Student: The target is the molecular chaperone DnaJ from Pseudomonadota.

Target sequence: MHDHYQTLGVSPSATPDLIKAAYRKKAAQFHPDKNQSADAPTRFREVQEAYEVLSDAARRKAYDDYRQRSLIEDPLPVAWEMSGKYIQEALK

Starting minibinder sequence: SKERRERIEEIKKAFLEDINYYLSILEKEKAKGENVEKMKEKIKGVKEIKDLFSKIFDKLIAQ

The two are predicted to dock like this:
């Protein structure tokens, strides 16, 4: 499951200002002018998509509602996948 | 290195905040009173996942 909060490296309770700051940092990090890695364009697009959803109050609410419903319906696979992504980030 | 260890500690902190937020949502849902026993089982499972991955983080930090 693609998680926009994990993409920006912020908690789901982050303020709009923190989301904006995290977006700017990640976008600069993966910008094609400064990052030559093969996956930088994909990561840059993911960062932009995450901000598009999380920067708009209505889209963020819809995303949060979807997240909560998925959690309540099937918590164990969702928790396992989320925890694994944090481990993957630590191993980079 | 010291920078690697500090980075992993920061990621562990973010993980704990996220999974504890997750548990709070499940506890709130359980409080509604429907399917309480099934929800208790799921909360226990998520707590076990939290403990397992917390130990994995501790091993990574100790390296």
């Amino acid at each position: 499951m693609h998680d926009h909060y994990q993409t920006l490296g912020v908690s789901p309770s982050a303020t709009p200002d923190l989301i904006k700051a995290a977006y700017r940092k990640k976008a600069a990090q993966f910008h094609p002018d400064k990052n030559q890695s093969a996956d930088a364009p994909t990561r840059f697009r993911e960062v932009q998509e995450a901000y598009e959803v999380l920067s708009d109050a209505a889209r963020r609410k819809a995303y949060d509602d979807y997240r909560q419903r998925s959690l309540i319906e099937d918590p164990l696979p969702v928790a396992w996948e989320m925890s694994g992504k944090y481990i993957q980030e630590a191993l980079k | 290195s010291k920078e690697r260890r500090e980075r992993i500690e920061e990621i562990k902190k973010a993980f704990l905040e996220d999974i504890n937020y997750y548990l709070s949502i499940l506890e709130k849902e359980k409080a509604k009173g429907e399917n309480v026993e099934k929800m208790k089982e799921k909360i226990k499972g998520v707590k076990e996942i939290k403990d397992l991955f917390s130990k994995i983080f501790d091993k990574l930090i100790a390296q």

All structures and binding effects here are computed predictions, not measurements.

How does the binder mutant p.Phe15Leu/p.Lys42Asn compare with the start?

Tutor: It is predicted to be neutral, so the start remains the incumbent, our best design so far. In binder helix 1, Leu15 keeps phenylalanine's contacts with target Ser83 and Tyr86 and adds Met82. In helix 2, Asn42 still meets target Pro75 but loses lysine's hydrogen bond to the Glu73 backbone. Gain and loss may cancel.

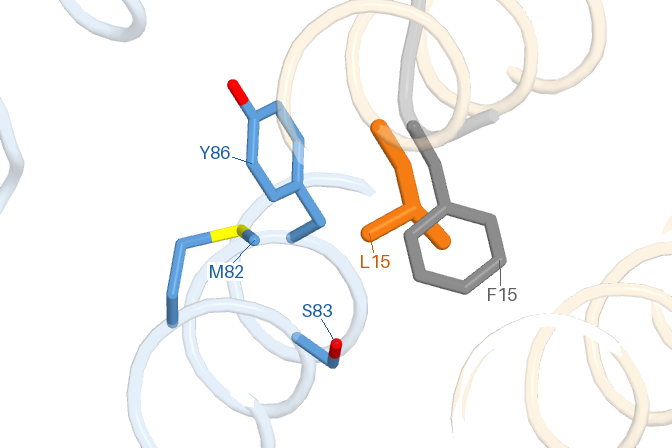
The substitution p.Phe15Leu, with the old side chain gray, the new one orange, and target Met82, Ser83 and Tyr86 blue. Dashes in these pictures mark polar contacts in a single prediction; the discussion ignores those that don't recur across predictions.

Student: What about p.Ala14His/p.Met39Ile?

Tutor: Predicted affinity is about the same. His14 rests against target Tyr86, which alanine only grazes, while Ile39 gives up methionine's faint touch on target Ile72. The added ring contact brings no evident net advantage.

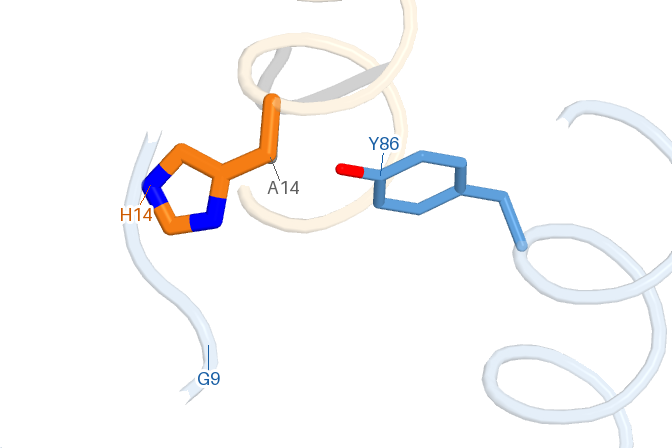
The substitution p.Ala14His with target Gly9 and Tyr86.

Student: And p.Ile19Phe/p.Asp51Glu?

Tutor: This pair is predicted to be harmless. The larger Phe19 reaches target Ala79 as well as Met82, but binder Tyr22 loses Ala79, suggesting that packing is merely redistributed. Neither acid at binder position 51 makes lasting contact with the target.

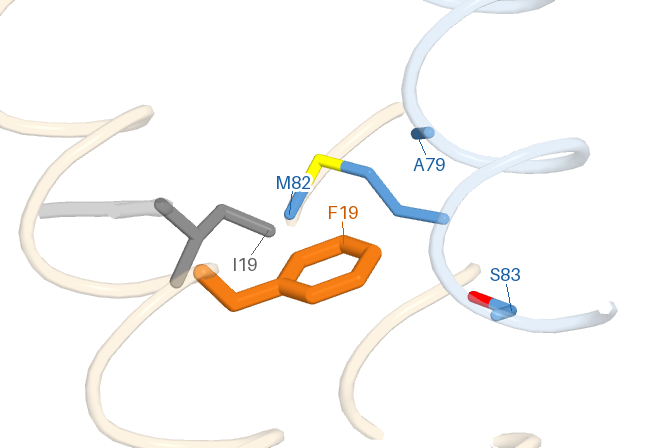
The substitution p.Ile19Phe with target Ala79, Met82 and Ser83.

Student: What does p.Ala14Phe/p.Phe53Gln do?

Tutor: Its predicted effect is neutral. Phe14 lies against target Tyr86 more fully than alanine does. In helix 2, Gln53 gives up phenylalanine's packing against target Trp80 and Ile87, but stays on Ser83 and hydrogen-bonds to it. The gains may offset the lost nonpolar contact.

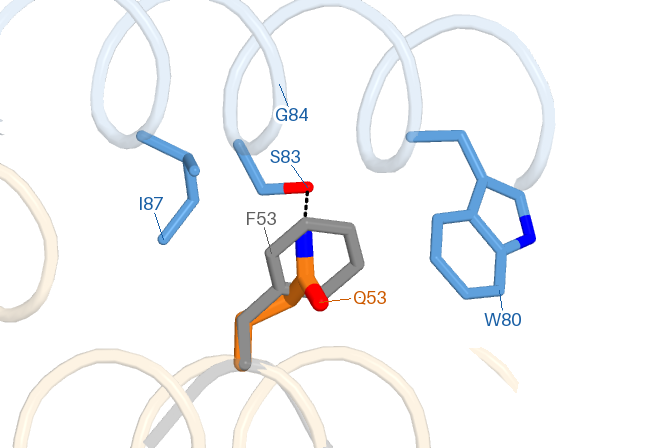
The substitution p.Phe53Gln with target Trp80, Ser83, Gly84 and Ile87.

Student: How does p.Arg7Tyr/p.Ile19Leu fare?

Tutor: Predicted affinity hardly moves. Binder Arg7 hydrogen-bonds to the backbone of target Glu89, Ala90 and Lys92, whereas tyrosine bonds only to Glu89. Leu19, similar to isoleucine in size and hydrophobicity, keeps the contact with target Met82.

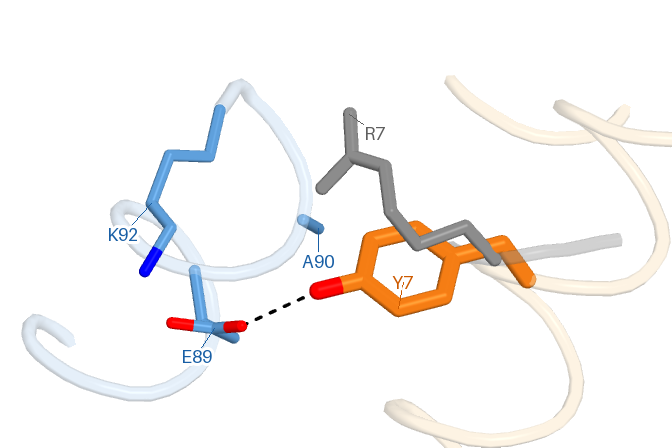
The substitution p.Arg7Tyr with target Glu89, Ala90 and Lys92.

Student: What happens with p.Ile49Arg/p.Leu52Phe?

Tutor: It is predicted to be deleterious. Binder Ile49 sits against target Leu76, Ala79 and Trp80; arginine loses Leu76 and brings a charge to this nonpolar patch. Phe52 only brushes target Trp80, where leucine packs well. Some helix 1 contacts shift too, and either substitution could be responsible.

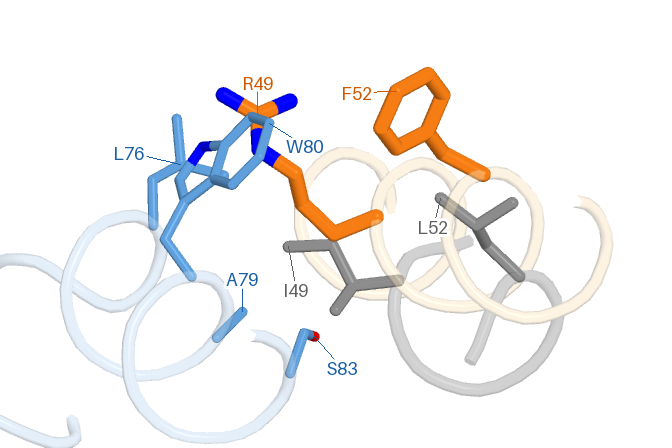
The substitutions p.Ile49Arg/p.Leu52Phe with target Leu76, Ala79, Trp80 and Ser83.

Student: And p.Gly45Phe/p.Ile56His?

Tutor: The mutant is predicted to be neutral. Phe45 supplies a side chain against target Leu76, which glycine scarcely reaches, and His56 meets target Ile87 as isoleucine does. The contacts do not explain why the extra packing yields nothing.

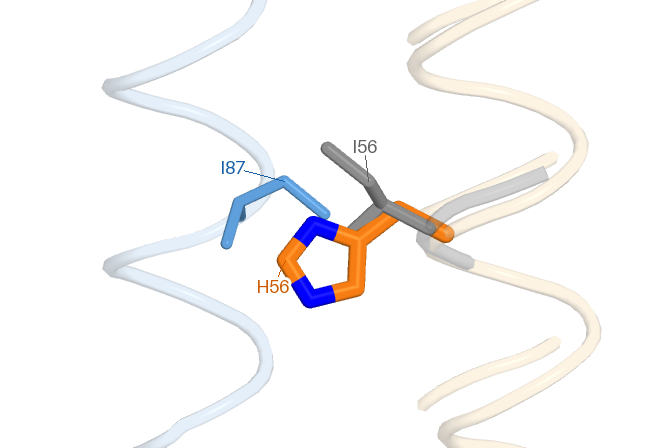
The substitution p.Ile56His with target Ile87.

Student: What about p.Tyr22Met/p.Glu29Tyr?

Tutor: These are predicted to be harmless together, and the start is still the incumbent. Flexible, nonpolar Met22 covers the same target residues as tyrosine: Leu71, Val78, Ala79 and Met82. Tyr29 takes over glutamate's contact with target Ile72.

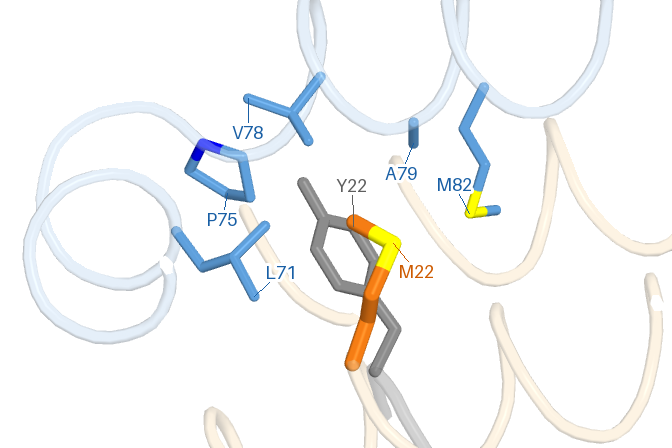
The substitution p.Tyr22Met with target Leu71, Val78, Ala79 and Met82.

Student: How does p.Phe15Trp/p.Tyr22Asn compare?

Tutor: Predicted affinity is higher, and this mutant becomes the incumbent. Trp15 retains the packing against target Ser83 and Tyr86 and adds a hydrogen bond to Ser83; unlike phenylalanine, tryptophan has a ring NH to donate. The smaller Asn22 keeps only target Leu71. The new bond is a plausible cause, but the two substitutions are not tested separately.

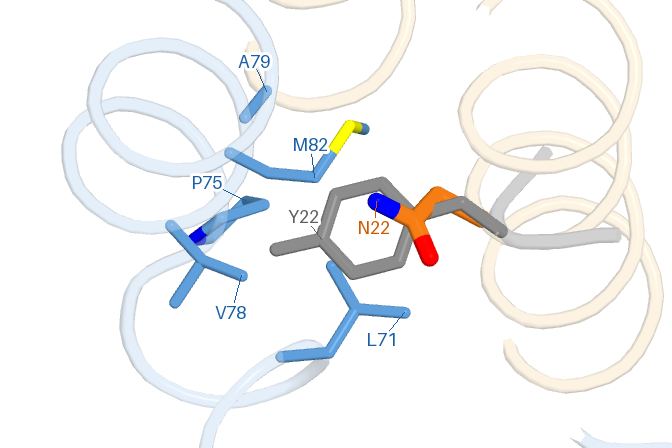
The substitution p.Tyr22Asn with target Leu71, Val78, Ala79 and Met82.

Student: What does p.Trp15Val/p.Ile25Met do to that incumbent?

Tutor: It is predicted to be harmful. Val15 still touches target Ser83 and Tyr86, but its small side chain cannot hydrogen-bond. Met25 keeps target Gln68 and Leu71 while losing Ile72. Binder Ile19, Leu26 and Val46 also lose contacts, suggesting a generally looser fit.

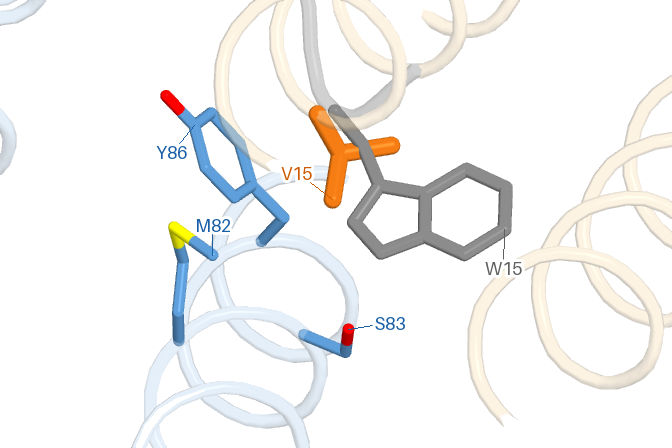
The substitution p.Trp15Val with target Met82, Ser83 and Tyr86.

Student: And p.Glu17Asp/p.Lys42Tyr?

Tutor: This pair is predicted to be beneficial, and both substitutions join the incumbent. Asp17 meets Ser11 in a target loop, where glutamate has no stable contact. Tyr42 loses lysine's hydrogen bonds to the backbone of target Ile72 and Glu73 but stays against Pro75, and aromatic rings often pair well with proline. Binder Asp18 also gains a salt bridge with target Arg67, so the source of the benefit is uncertain.

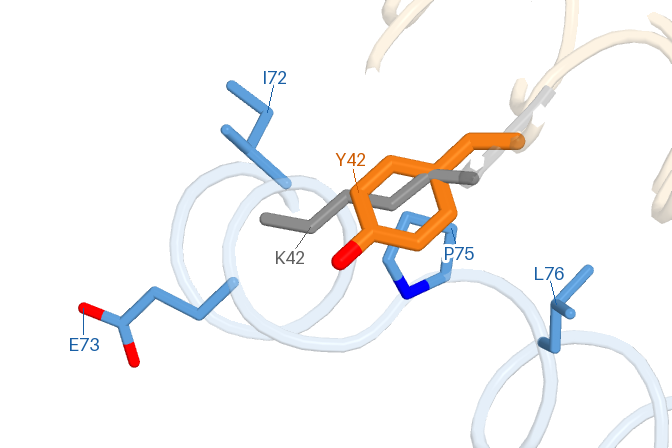
The substitution p.Lys42Tyr with target Ile72, Glu73, Pro75 and Leu76.

Student: What happens with p.Asn22Tyr/p.Tyr42Lys?

Tutor: Predicted affinity is lower, so the incumbent keeps Asn22 and Tyr42. Restored Tyr22 regains target Val78, Ala79 and Met82 and hydrogen-bonds to Arg67, while Lys42 bonds to the backbone of target Ile72. These gains leave the result unexplained: more contacts need not mean a better design.

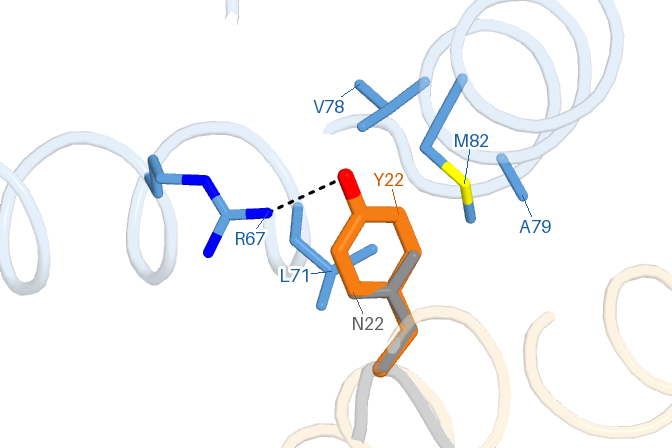
The substitution p.Asn22Tyr with target Arg67, Leu71, Val78, Ala79 and Met82.

Student: How does p.Asp18Ser fare?

Tutor: It is predicted to be strongly beneficial and gives a new incumbent. Like aspartate, Ser18 in helix 1 nestles against target Pro12, Met82 and Tyr86 and hydrogen-bonds to Tyr86. It loses the salt bridge with target Arg67 but removes a negative charge close to target Asp3. This substitution stands alone, so the credit is its own. Serine probably relieves repulsion, and may also cost less to bury than a carboxylate.

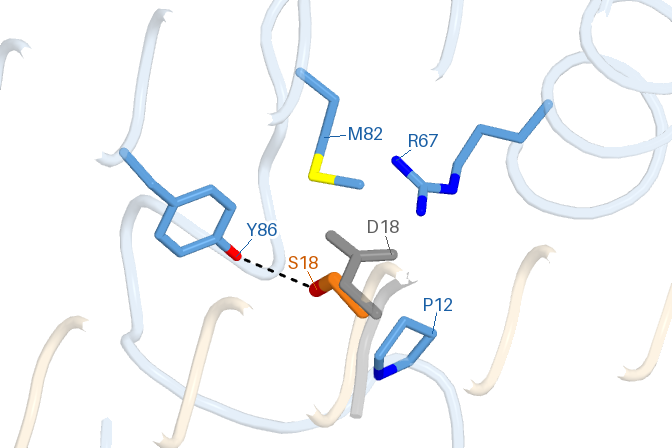
The substitution p.Asp18Ser with target Pro12, Arg67, Met82 and Tyr86.

Student: What about p.Trp15Val/p.Ile49Leu?

Tutor: Predicted affinity is far lower. In the incumbent, Trp15 engages target Ser83 and Tyr86, and Ile49 covers target Leu76, Ala79 and Trp80. The mutant cannot be placed reliably on the target, so its contacts are unknown. Both mutants carrying Val15 do poorly, which points to the loss of tryptophan, though Leu49 may contribute.

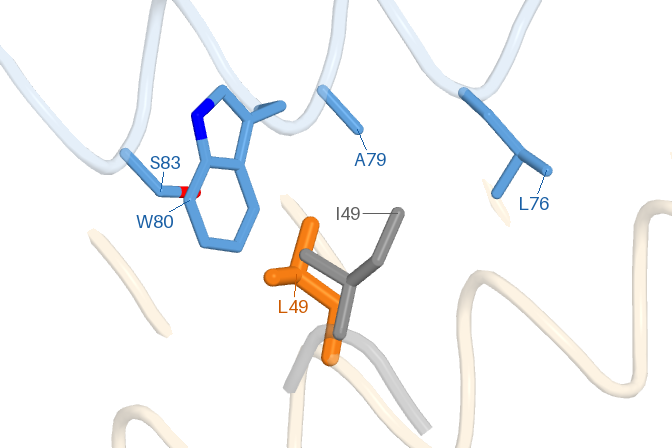
The substitution p.Ile49Leu with target Leu76, Ala79, Trp80 and Ser83.

Student: And p.Ala14Trp/p.Phe53Ser?

Tutor: That mutant is predicted to be very harmful. Where alanine skims target Tyr86, Trp14 reaches target Gly9 and bonds to its backbone. Ser53 loses target Trp80 and hardly reaches Ser83 or Ile87, and binder Tyr21 loses a hydrogen bond to target Gln68. Serine may leave a gap without the compensating bond that Gln53 makes, although bulky Trp14 could also disturb the fit.

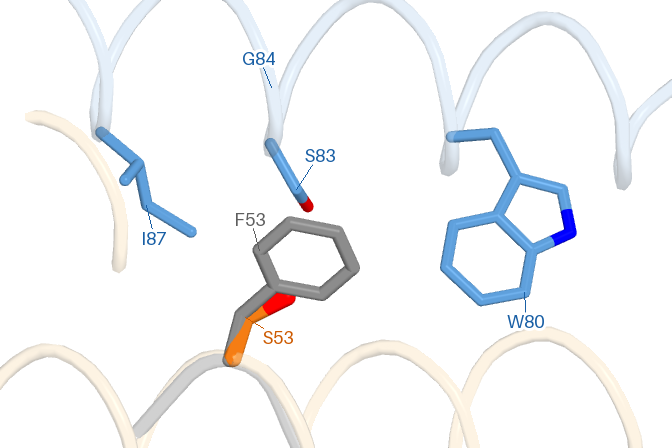
The substitution p.Phe53Ser with target Trp80, Ser83, Gly84 and Ile87.

Student: What does p.Glu29Met/p.Phe53Met do?

Tutor: It is predicted to be deleterious. Met29 touches target Ile72 as glutamate does, while Met53 keeps target Trp80 and Ser83 but loses Ile87. Binder Tyr21 again loses its bond to target Gln68, and binder Ile25 slips off target Ile72. Lost packing with no new bond in exchange may explain this, but neither substitution is isolated.

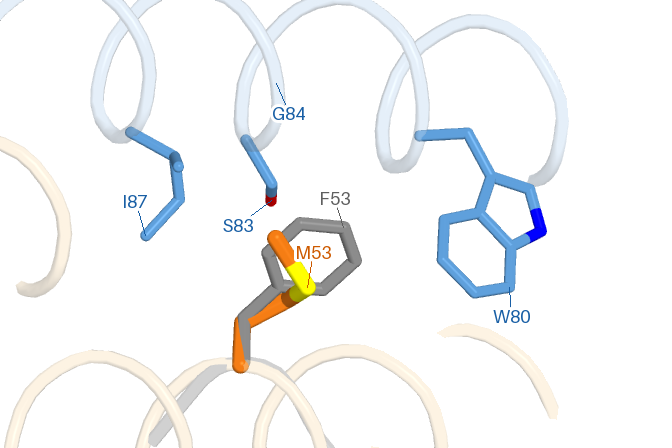
The substitution p.Phe53Met with target Trp80, Ser83, Gly84 and Ile87.

Student: Which design is best overall?

Tutor: The incumbent carrying p.Phe15Trp/p.Glu17Asp/p.Asp18Ser/p.Tyr22Asn/p.Lys42Tyr. Its predicted affinity is far higher than the start's, and its interface is modelled with confidence.

Final sequence: SKERRERIEEIKKAWLDSINYNLSILEKEKAKGENVEKMKEYIKGVKEIKDLFSKIFDKLIAQ

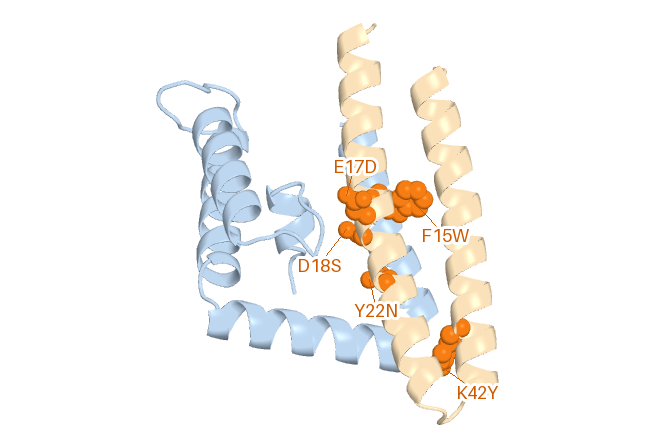
The final complex, with the target pale blue, the binder pale orange and side chains that differ from the start as orange spheres.

Student: So what does this target want from a binder?

Tutor: Most clearly, the predictions favor a small, uncharged hydrogen-bonding residue at binder position 18, serine here, facing target Pro12, Met82 and Tyr86. They also favor Trp15, a large aromatic that both packs against and bonds to target Ser83. Its advantage comes paired with binder Asn22, just as Asp17 and Tyr42 are supported only together.

Much of the remaining modelled interface is nonpolar. Binder Ile49, Leu52 and Phe53 cover the target helix around Leu76, Ala79, Trp80 and Ile87. Binder Ile25 and Leu26 meet target Leu71, and binder Ile11 and Phe57 meet target Tyr86. Binder positions 7, 19, 45 and 56 tolerate the replacements tried, without evident gain.

The predictions argue against a negative charge at binder position 18 and, on the less direct evidence of paired substitutions, against valine at 15, arginine at 49, and serine or methionine in place of Phe53.